The target was the ascorbate-specific PTS system EIIA component from Bacillota.

Target sequence: MHDLISLDNIIIIDSVKDWLEAIETAVRPLVENEYVEERYIQAIIDNTKEYGPYYVLAPNIAMPHARPDQGVLKKQIGILLLRNPIKFSEDGYEVRLIITLAATDSKSHLEALGRLSELLGNDAHVSKIIDAQDKEEIYRLFQL

Starting minibinder sequence: MELTSNEQRKIKIAVGGYSYDYIEEEDDEEDFYEDIKDQLAKVFGSEDPEIFEYISGLSAEELAEFLKKNLPEFIKEYFQ

The predicted pose of the binder on its target:
């Protein structure tokens, strides 16, 4: 995980207005740090509108992403932690932890999902991440 | 086989992003489930030997039925 996560791409904030602001806020550091192009944000939004929030798969966690050819420059993960949850759909899970995936190809994408699955497959570990006080703590929790 | 809450979470995370990539890149259903089987074997292999052995023994069709039974809302939207 250490090669996919940088402190510069971790954000902790109290709240966002809706899932659109959530995506914008979560992905913006990856745009600023040149891991993805601006159009990657729009691609995730467009895909969500077309297919629904396919990346909200478990309580507390969303993993927004689009295809590598939709604006990925370099592989990276961005992390947004919300103190107050949002929903991406009326019937969906409450989400506090938004993990943006940027992968340069489908195999790198699947590998990142596997690593995240091992890390986030434990409810107790997810709770520790959600309760983190600062981004340095989040960074350390993702190194395991 | 019945999945624990944590096992369901691991499968959902490991599979969910890949199902989107599959829809965009390929449409051969058998190859898709073989890739999912390989992915799940990596996720469970060292720490969850019972579920690793069970999933490794499934055919693509059996895996599809297993996922449909245990994760119906997710599978219904993406794998149908």
């Amino acid at each position: 995980m250490h090669d996919l996560i940088s402190l510069d791409n971790i954000i902790i904030i109290d709240s966002v207005k809706d899932w659109l602001e959530a995506i914008e806020t979560a992905v913006r550091p990856l745009v600023e740090n040149e891991y993805v192009e601006e159009r990657y944000i729009q691609a995730i939004i467009d895909n969500t509108k077309e297919y629904g929030p396919y990346y909200v798969l478990a309580p507390n966690i969303a993993m927004p992403h689009a295809r590598p050819d939709q604006g990925v420059l370099k592989k990276q993960i961005g992390i947004l932690l919300l103190r107050n949850p949002i929903k991406f759909s009326e019937d969906g899970y409450e989400v506090r932890l938004i993990i943006t995936l940027a992968a340069t190809d489908s195999k790198s994408h699947l590998e990142a999902l596997g690593r995240l699955s091992e890390l986030l497959g434990n409810d107790a570990h997810v709770s520790k991440i959600i309760d983190a006080q600062d981004k340095e703590e989040i960074y350390r929790l993702f190194q395991l | 086989m019945e999945l624990t809450s944590n096992e369901q979470r691991k499968i959902k995370i490991a599979v969910g992003g890949y199902s989107y990539d599959y829809i965009e890149e390929e449409d051969d259903e058998e190859d898709f489930y073989e890739d999912i089987k390989d992915q799940l074997a990596k996720v469970f292999g060292s720490e969850d030997p019972e579920i690793f052995e069970y999933i490794s023994g499934l055919s693509a069709e059996e895996l599809a039925e297993f996922l449909k039974k245990n994760l119906p809302e997710f599978i219904k939207e993406y794998f149908q």

All structures and changes in binding were computed predictions, and none was checked by experiment.

The first design made the swaps R9→H, A14→S and D21→E in the binder's first helix. R9 had rested against target A58, L120 and G121, hydrogen-bonded to the P59 backbone and formed a salt bridge with D123. A14 had grazed target L113 and S117, and D21 had hydrogen-bonded to target H109. Predicted binding deteriorated relative to the starting binder. The variant could not be placed reliably on the target, which left the cause open.

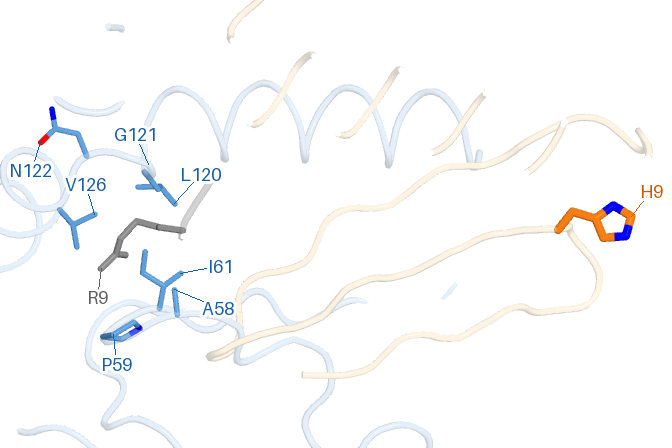
Binder R9→H is overlaid on the earlier pose near target A58, P59, L120 and G121, with the old side chain gray, the new one orange and target residues blue. The close-ups each come from a single predicted structure, whose polar contacts are dashed; the text goes by what most predictions agree on, which may be fewer bonds.

The next design applied K10→T and I13→M to the starting binder. K10 had touched target G121 and made a backbone hydrogen bond to S117, while I13 had nestled among target M63, L116, S117 and L120. The prediction was a probable impairment. No dependable pose emerged, but this largely nonpolar patch may prefer compact, branched isoleucine to a longer side chain.

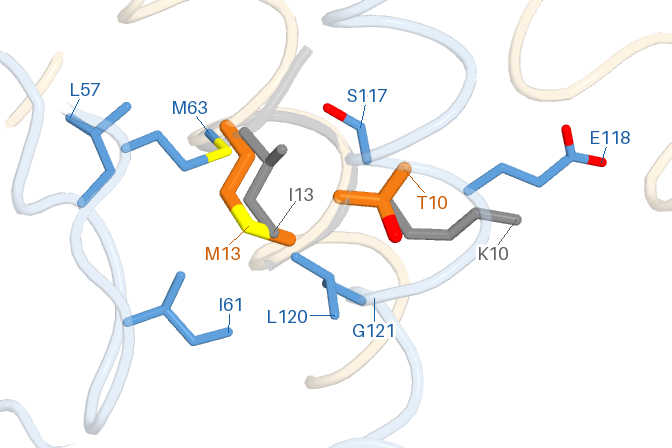
Binder I13→M and K10→T are shown with target M63, S117, L120 and G121.

Q39→N, in the binder's second helix, was paired with Y78→F in its fifth. Q39 had lain against target L110 and hydrogen-bonded to its backbone, whereas Y78 had no consistent partner. As a result of these swaps, predicted affinity was lost. The binding geometry was uncertain, although the shorter asparagine may have reached target L110 less easily.

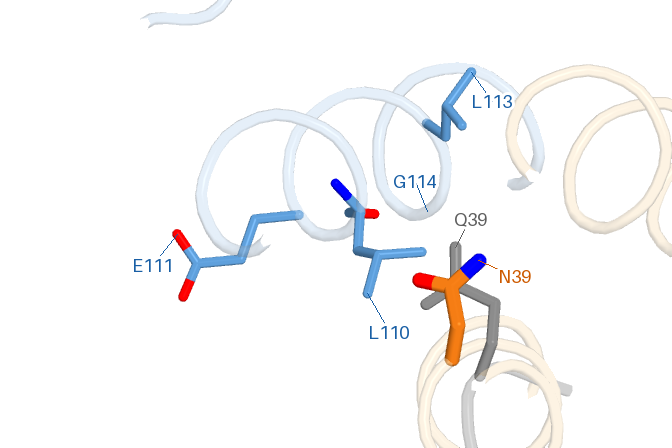
Binder Q39→N is shown with target L110, E111, L113 and G114.

Another design combined K10→S with E25→N. Binder K10 had contacted target S117 and G121, and the loop residue E25 had brushed target R67 and S106. This variant was predicted to underperform the starting binder. Its placement was unresolved, so the effects of shortening the lysine and neutralizing the loop residue could not be traced to contacts.

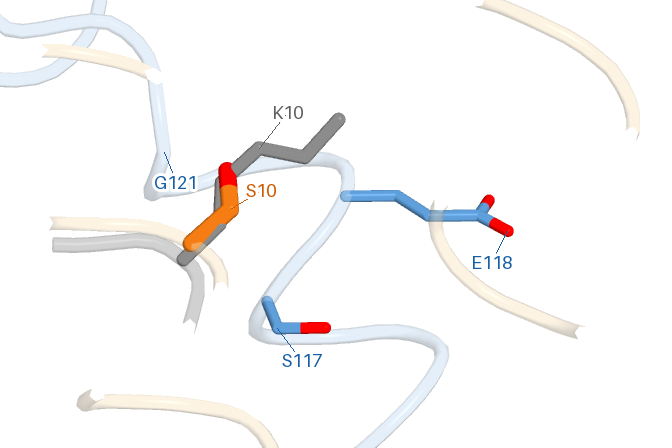
Binder K10→S is shown with target S117, E118 and G121.

K10→H, K12→Y and Y18→W were then made together. Binder K10 had sat by target S117 and G121, K12 had touched target L57 and hydrogen-bonded to Y93, and Y18 had leaned on target L110. After these swaps, the binder was expected to bind more loosely. Added ring bulk along the first helix may have been hard to accommodate, though there was no reliable pose to confirm it.

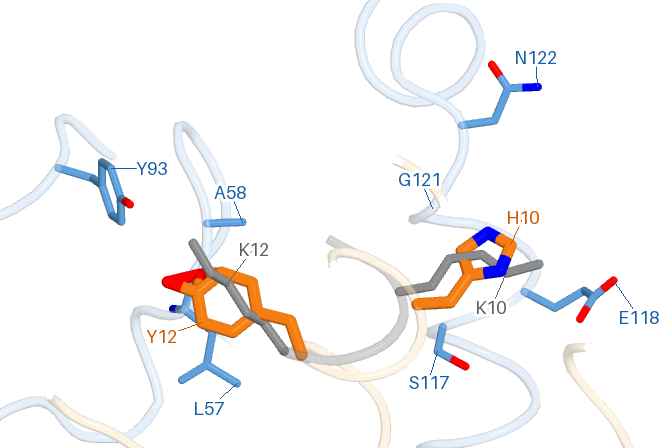
Binder K12→Y and K10→H are shown with target L57, Y93, S117 and G121.

The following design carried Y20→K, Q39→E and Y78→F. Binder Y20 had packed among target N47, Y51, Y54 and R67, with a hydrogen bond to N47. Q39 had engaged target L110, and Y78 had made no lasting contact. For this variant, the computed strength of binding shrank, leaving the starting binder as the best design so far. The complex was poorly defined, but a lysine at binder position 20 could have been repelled by target R67.

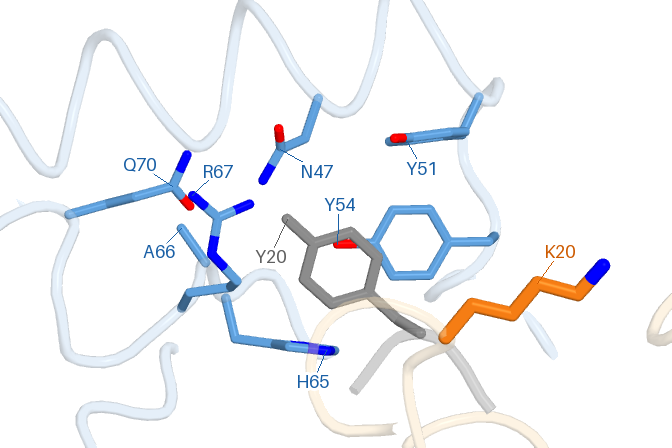
Binder Y20→K is shown with target N47, Y51, Y54 and R67.

D21→F and E24→M replaced two acids in the binder's first helix. D21 had hydrogen-bonded to target H109, while E24 had hydrogen-bonded to target Y51 and formed a salt bridge with R67. Predicted binding improved, and both swaps were kept. F21 lay against target R67, P68 and H109, and M24 against target Y51 and R67, although binder K10 lost its backbone bond to target S117. Covering these rings and the arginine's hydrocarbon stem was plausibly worth more than the polar bonds, for which water competes.

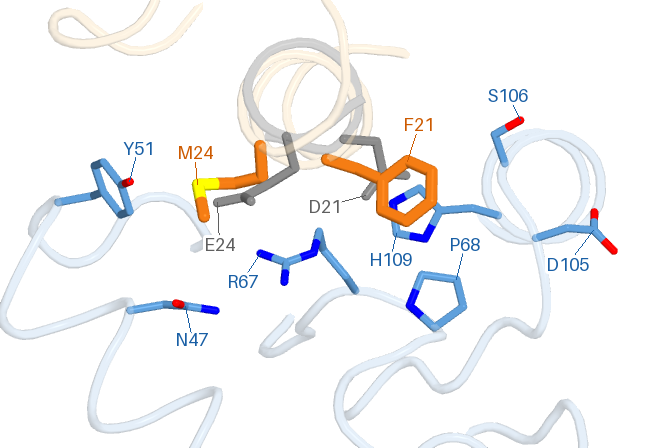
Binder D21→F and E24→M are shown with target Y51, R67, P68 and H109.

E25→Q and V43→A were made on this new background. Binder E25 had touched target R67 while lying near the like-charged D69, and V43 had skimmed target G114, S117 and E118. The prediction was a large impairment, and the swaps were dropped. No trustworthy pose was obtained. Losing an acid near target R67 or nonpolar bulk at binder position 43 may have outweighed any relief from repulsion.

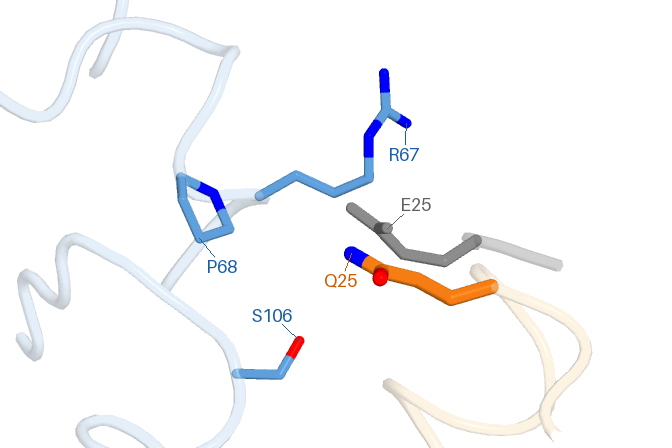
Binder E25→Q is shown with target R67, P68 and S106.

The next design introduced R9→M and Y20→M. Binder R9 had contacted target A58, L120 and G121 and paired with D123. Y20 had touched target N47, Y51 and Y54, hydrogen-bonding to N47. Predicted affinity was gained, and both methionines were carried forward. M9 settled against target A58, I61 and G121, and M20 against target Y51 and Y54. Binder K10 also gained packing with target S117, and binder F74 with target V56. Flexible, uncharged side chains apparently fitted well enough to offset the lost polar bonds, though neither swap was tested alone.

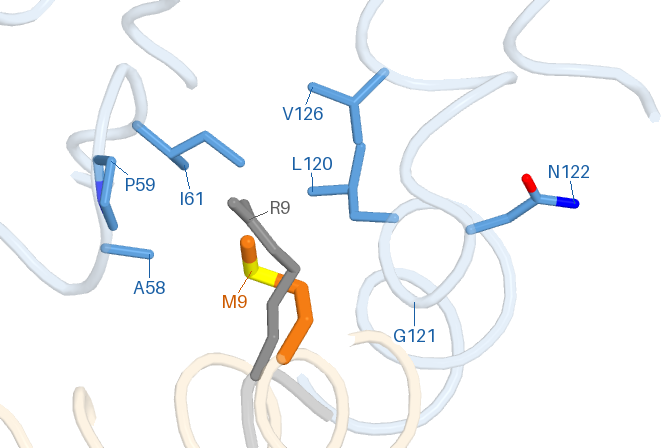
Binder R9→M is shown with target A58, I61, L120 and G121.

A14→D was then combined with E25→A. Binder A14 had lightly touched target L110, L113 and S117, and E25 had by now formed a salt bridge with target R67. This design was predicted to fall far short of the best design so far, and it had no well-defined pose. Placing a charge beside two leucines and removing the salt bridge were both plausible costs.

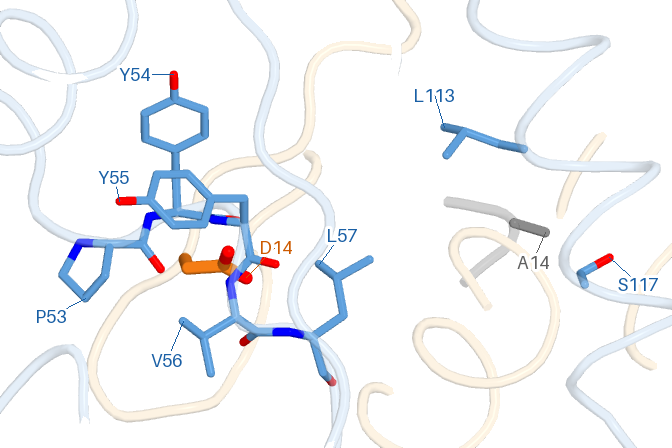
Binder A14→D is overlaid on the earlier pose, with target Y54, L57, L113 and S117 among the residues drawn.

K10→E, Y18→H and I75→M followed. Binder K10 had rested on target S117, Y18 had contacted target S106, H109 and L110, and I75 had grazed target Y54. After these swaps, the binder was expected to bind much more loosely, and the design was set aside. Its contacts could not be established, but charge reversal at binder position 10 may have been unfavorable near target E118.

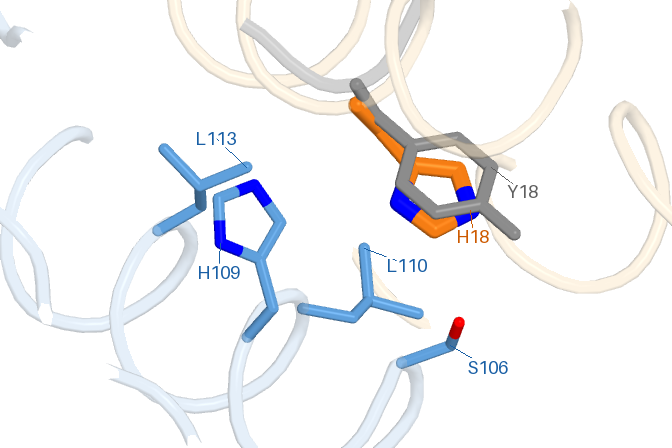
Binder Y18→H is shown with target S106, H109, L110 and L113.

Y18→H appeared again, this time with N6→D. Binder Y18 had lain against target S106, H109 and L110, while N6 had touched target G121 and hydrogen-bonded to the D123 backbone. The computed strength of binding grew, and both swaps were retained. H18 kept the tyrosine's packing partners, added target L113 and hydrogen-bonded to S106 and H109, suggesting that a smaller ring able to donate and accept hydrogen bonds suited this site. D6 kept the asparagine's contacts and added target N122, despite the nearby negative charge of D123.

Elsewhere, binder S5 hydrogen-bonded to target D123, binder F21 and I23 reached target H65 and Y54 respectively, and binder F74 left target V56. The result pointed to K10→E or I75→M as the likelier cause of the preceding loss.

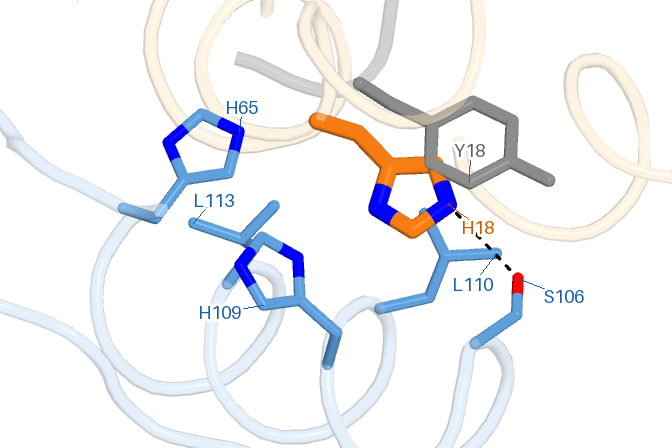
Binder Y18→H is shown with target H65, S106, H109, L110 and L113.

The next design carried A14→V, Q39→E and Y78→H. Binder A14 had brushed target L110, L113 and S117, Q39 had packed against target L110 and bonded to its backbone, and Y78 had just reached target Y51. Predicted binding improved, and all three swaps were kept. V14 remained in light contact, now also with target G114. E39 gave up the hydrogen bond but lay across target L110 and G114, and H78 hydrogen-bonded to the backbone of target V56.

Binder M24 and V43 gained contact with target N47 and G114 respectively, while binder S5, M9 and I13 lost their respective links to target D123, I61 and L116. The histidine's bond and closer packing around target G114 may have driven the gain. Q39→E had earlier belonged to a poorer design, a reminder that a joint outcome cannot be assigned to each swap.

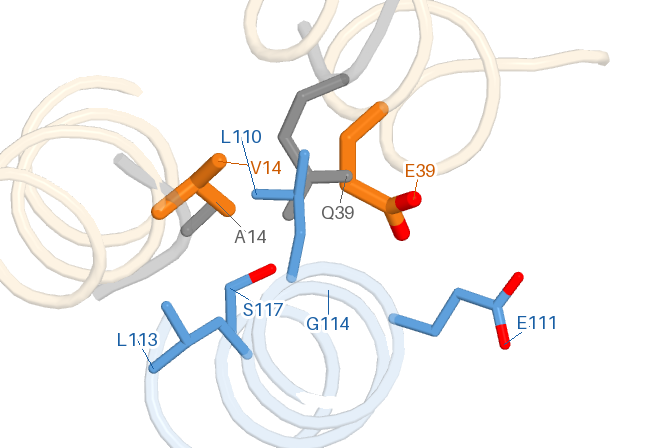
Binder Q39→E and A14→V are shown with target L110, L113, G114 and S117.

E7→Q, I36→V and S46→K altered the binder's periphery. Neither E7 nor S46 had a stable partner, and I36 had only grazed target L110. The prediction was a probable improvement, and this became the best design so far. Q7 stayed clear of the target and V36 still grazed target L110, but K46 packed against target E118 and formed a salt bridge with it. That charge pair was the likeliest explanation, although the swap was not isolated.

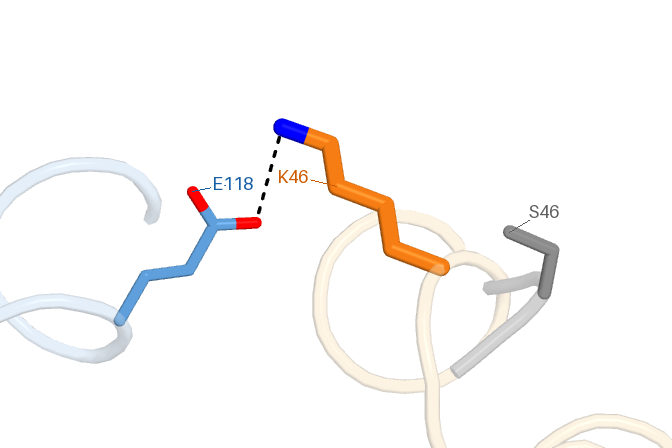
Binder S46→K is shown with target E118.

M9→L, I13→F and E39→R were tried next. Binder M9 had contacted target A58 and G121, I13 had sat among target M63, S117 and L120, and E39 had covered target L110 and G114. Much predicted affinity was lost, and the swaps were discarded. L9 traded target A58 for L120, F13 added target L57 and I61, and R39 moved to target E111. Binder V43 and F74 picked up target E118 and L57 respectively, but binder H18 lost its hydrogen bond to target S106 and its packing with S106 and H109. The larger side chains may have shifted the binder, creating new contacts at the expense of more valuable ones.

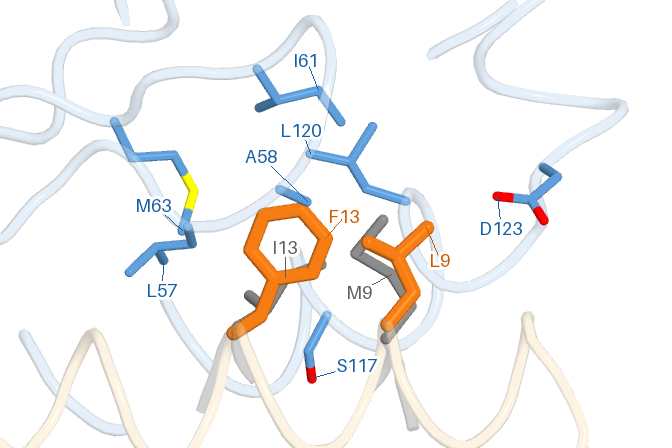
Binder I13→F and M9→L are shown with target L57, A58, I61, M63 and L120.

Another design paired V14→I with E39→H. Binder V14 had lightly met target L110, L113, G114 and S117, and E39 had rested on target L110 and G114. This variant was predicted to underperform the best design so far by a wide margin. I14 pressed against target L113 and S117, while H39 touched target L110 and hydrogen-bonded to its backbone. Binder M9, F74 and H78 gained target I61, L57 and Y54 respectively. However, binder G17 lost its backbone hydrogen bond to target H65, and binder H18 again parted from target S106. Extra bulk may have levered the middle of the first helix away from the target.

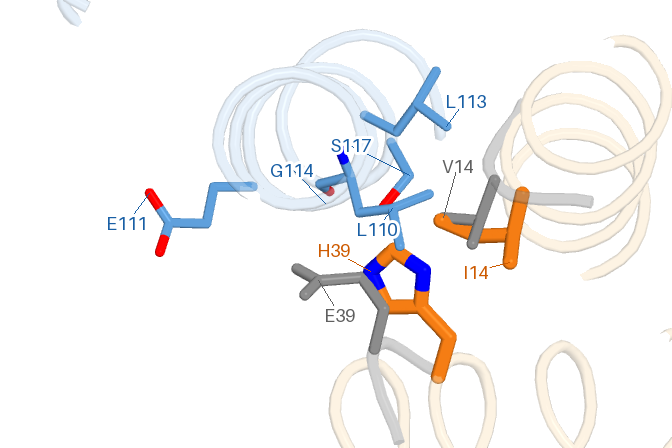
Binder E39→H and V14→I are shown with target L110, L113, G114 and S117.

The best design overall carried N6→D, E7→Q, R9→M, A14→V, Y18→H, Y20→M, D21→F, E24→M, I36→V, Q39→E, S46→K and Y78→H. It was predicted to bind far better than the starting binder, and its interface was modelled with confidence.

Final sequence: MELTSDQQMKIKIVVGGHSMFYIMEEDDEEDFYEDVKDELAKVFGKEDPEIFEYISGLSAEELAEFLKKNLPEFIKEHFQ

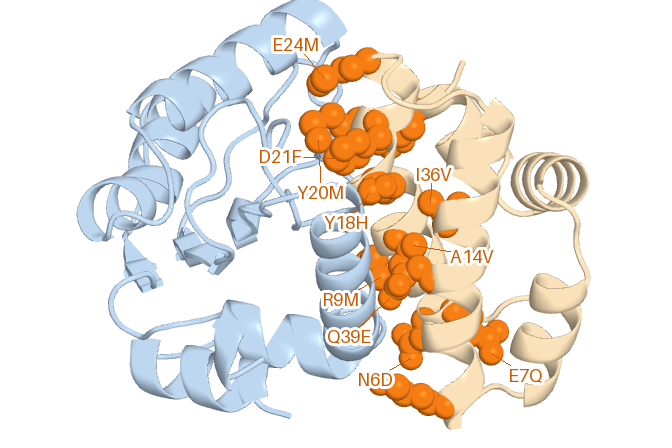
The final complex is shown with the target pale blue, the binder pale orange and the side chains that differ from the start as orange spheres.

Taken together, the predictions favored an interface carried by nonpolar side chains on the binder's first helix. These were methionine at 9 against target A58 and G121, isoleucine at 13 against target M63 and L120, methionines at 20 and 24 around target Y51 and Y54, and phenylalanine at 21 against target P68 and H109. The favored polar groups had specific partners: binder H18 with target S106 and H109, the binder G17 backbone with target H65, binder S5 and D6 with target D123, and binder H78 with the target V56 backbone. Binder E39 and V43 covered target G114, while binder K46 and E26 formed salt bridges with target E118 and R67 respectively.

The predictions disfavored designs that replaced binder K10 or E25, put an acid at 14 or a lysine at 20, or trimmed V43. They also disfavored designs with methionine or phenylalanine at 13, isoleucine at 14, or asparagine, arginine or histidine at 39. Because swaps always came in groups, these preferences remained inferences, but added packing was not rewarded in the models when binder H18 lost its hold on target S106.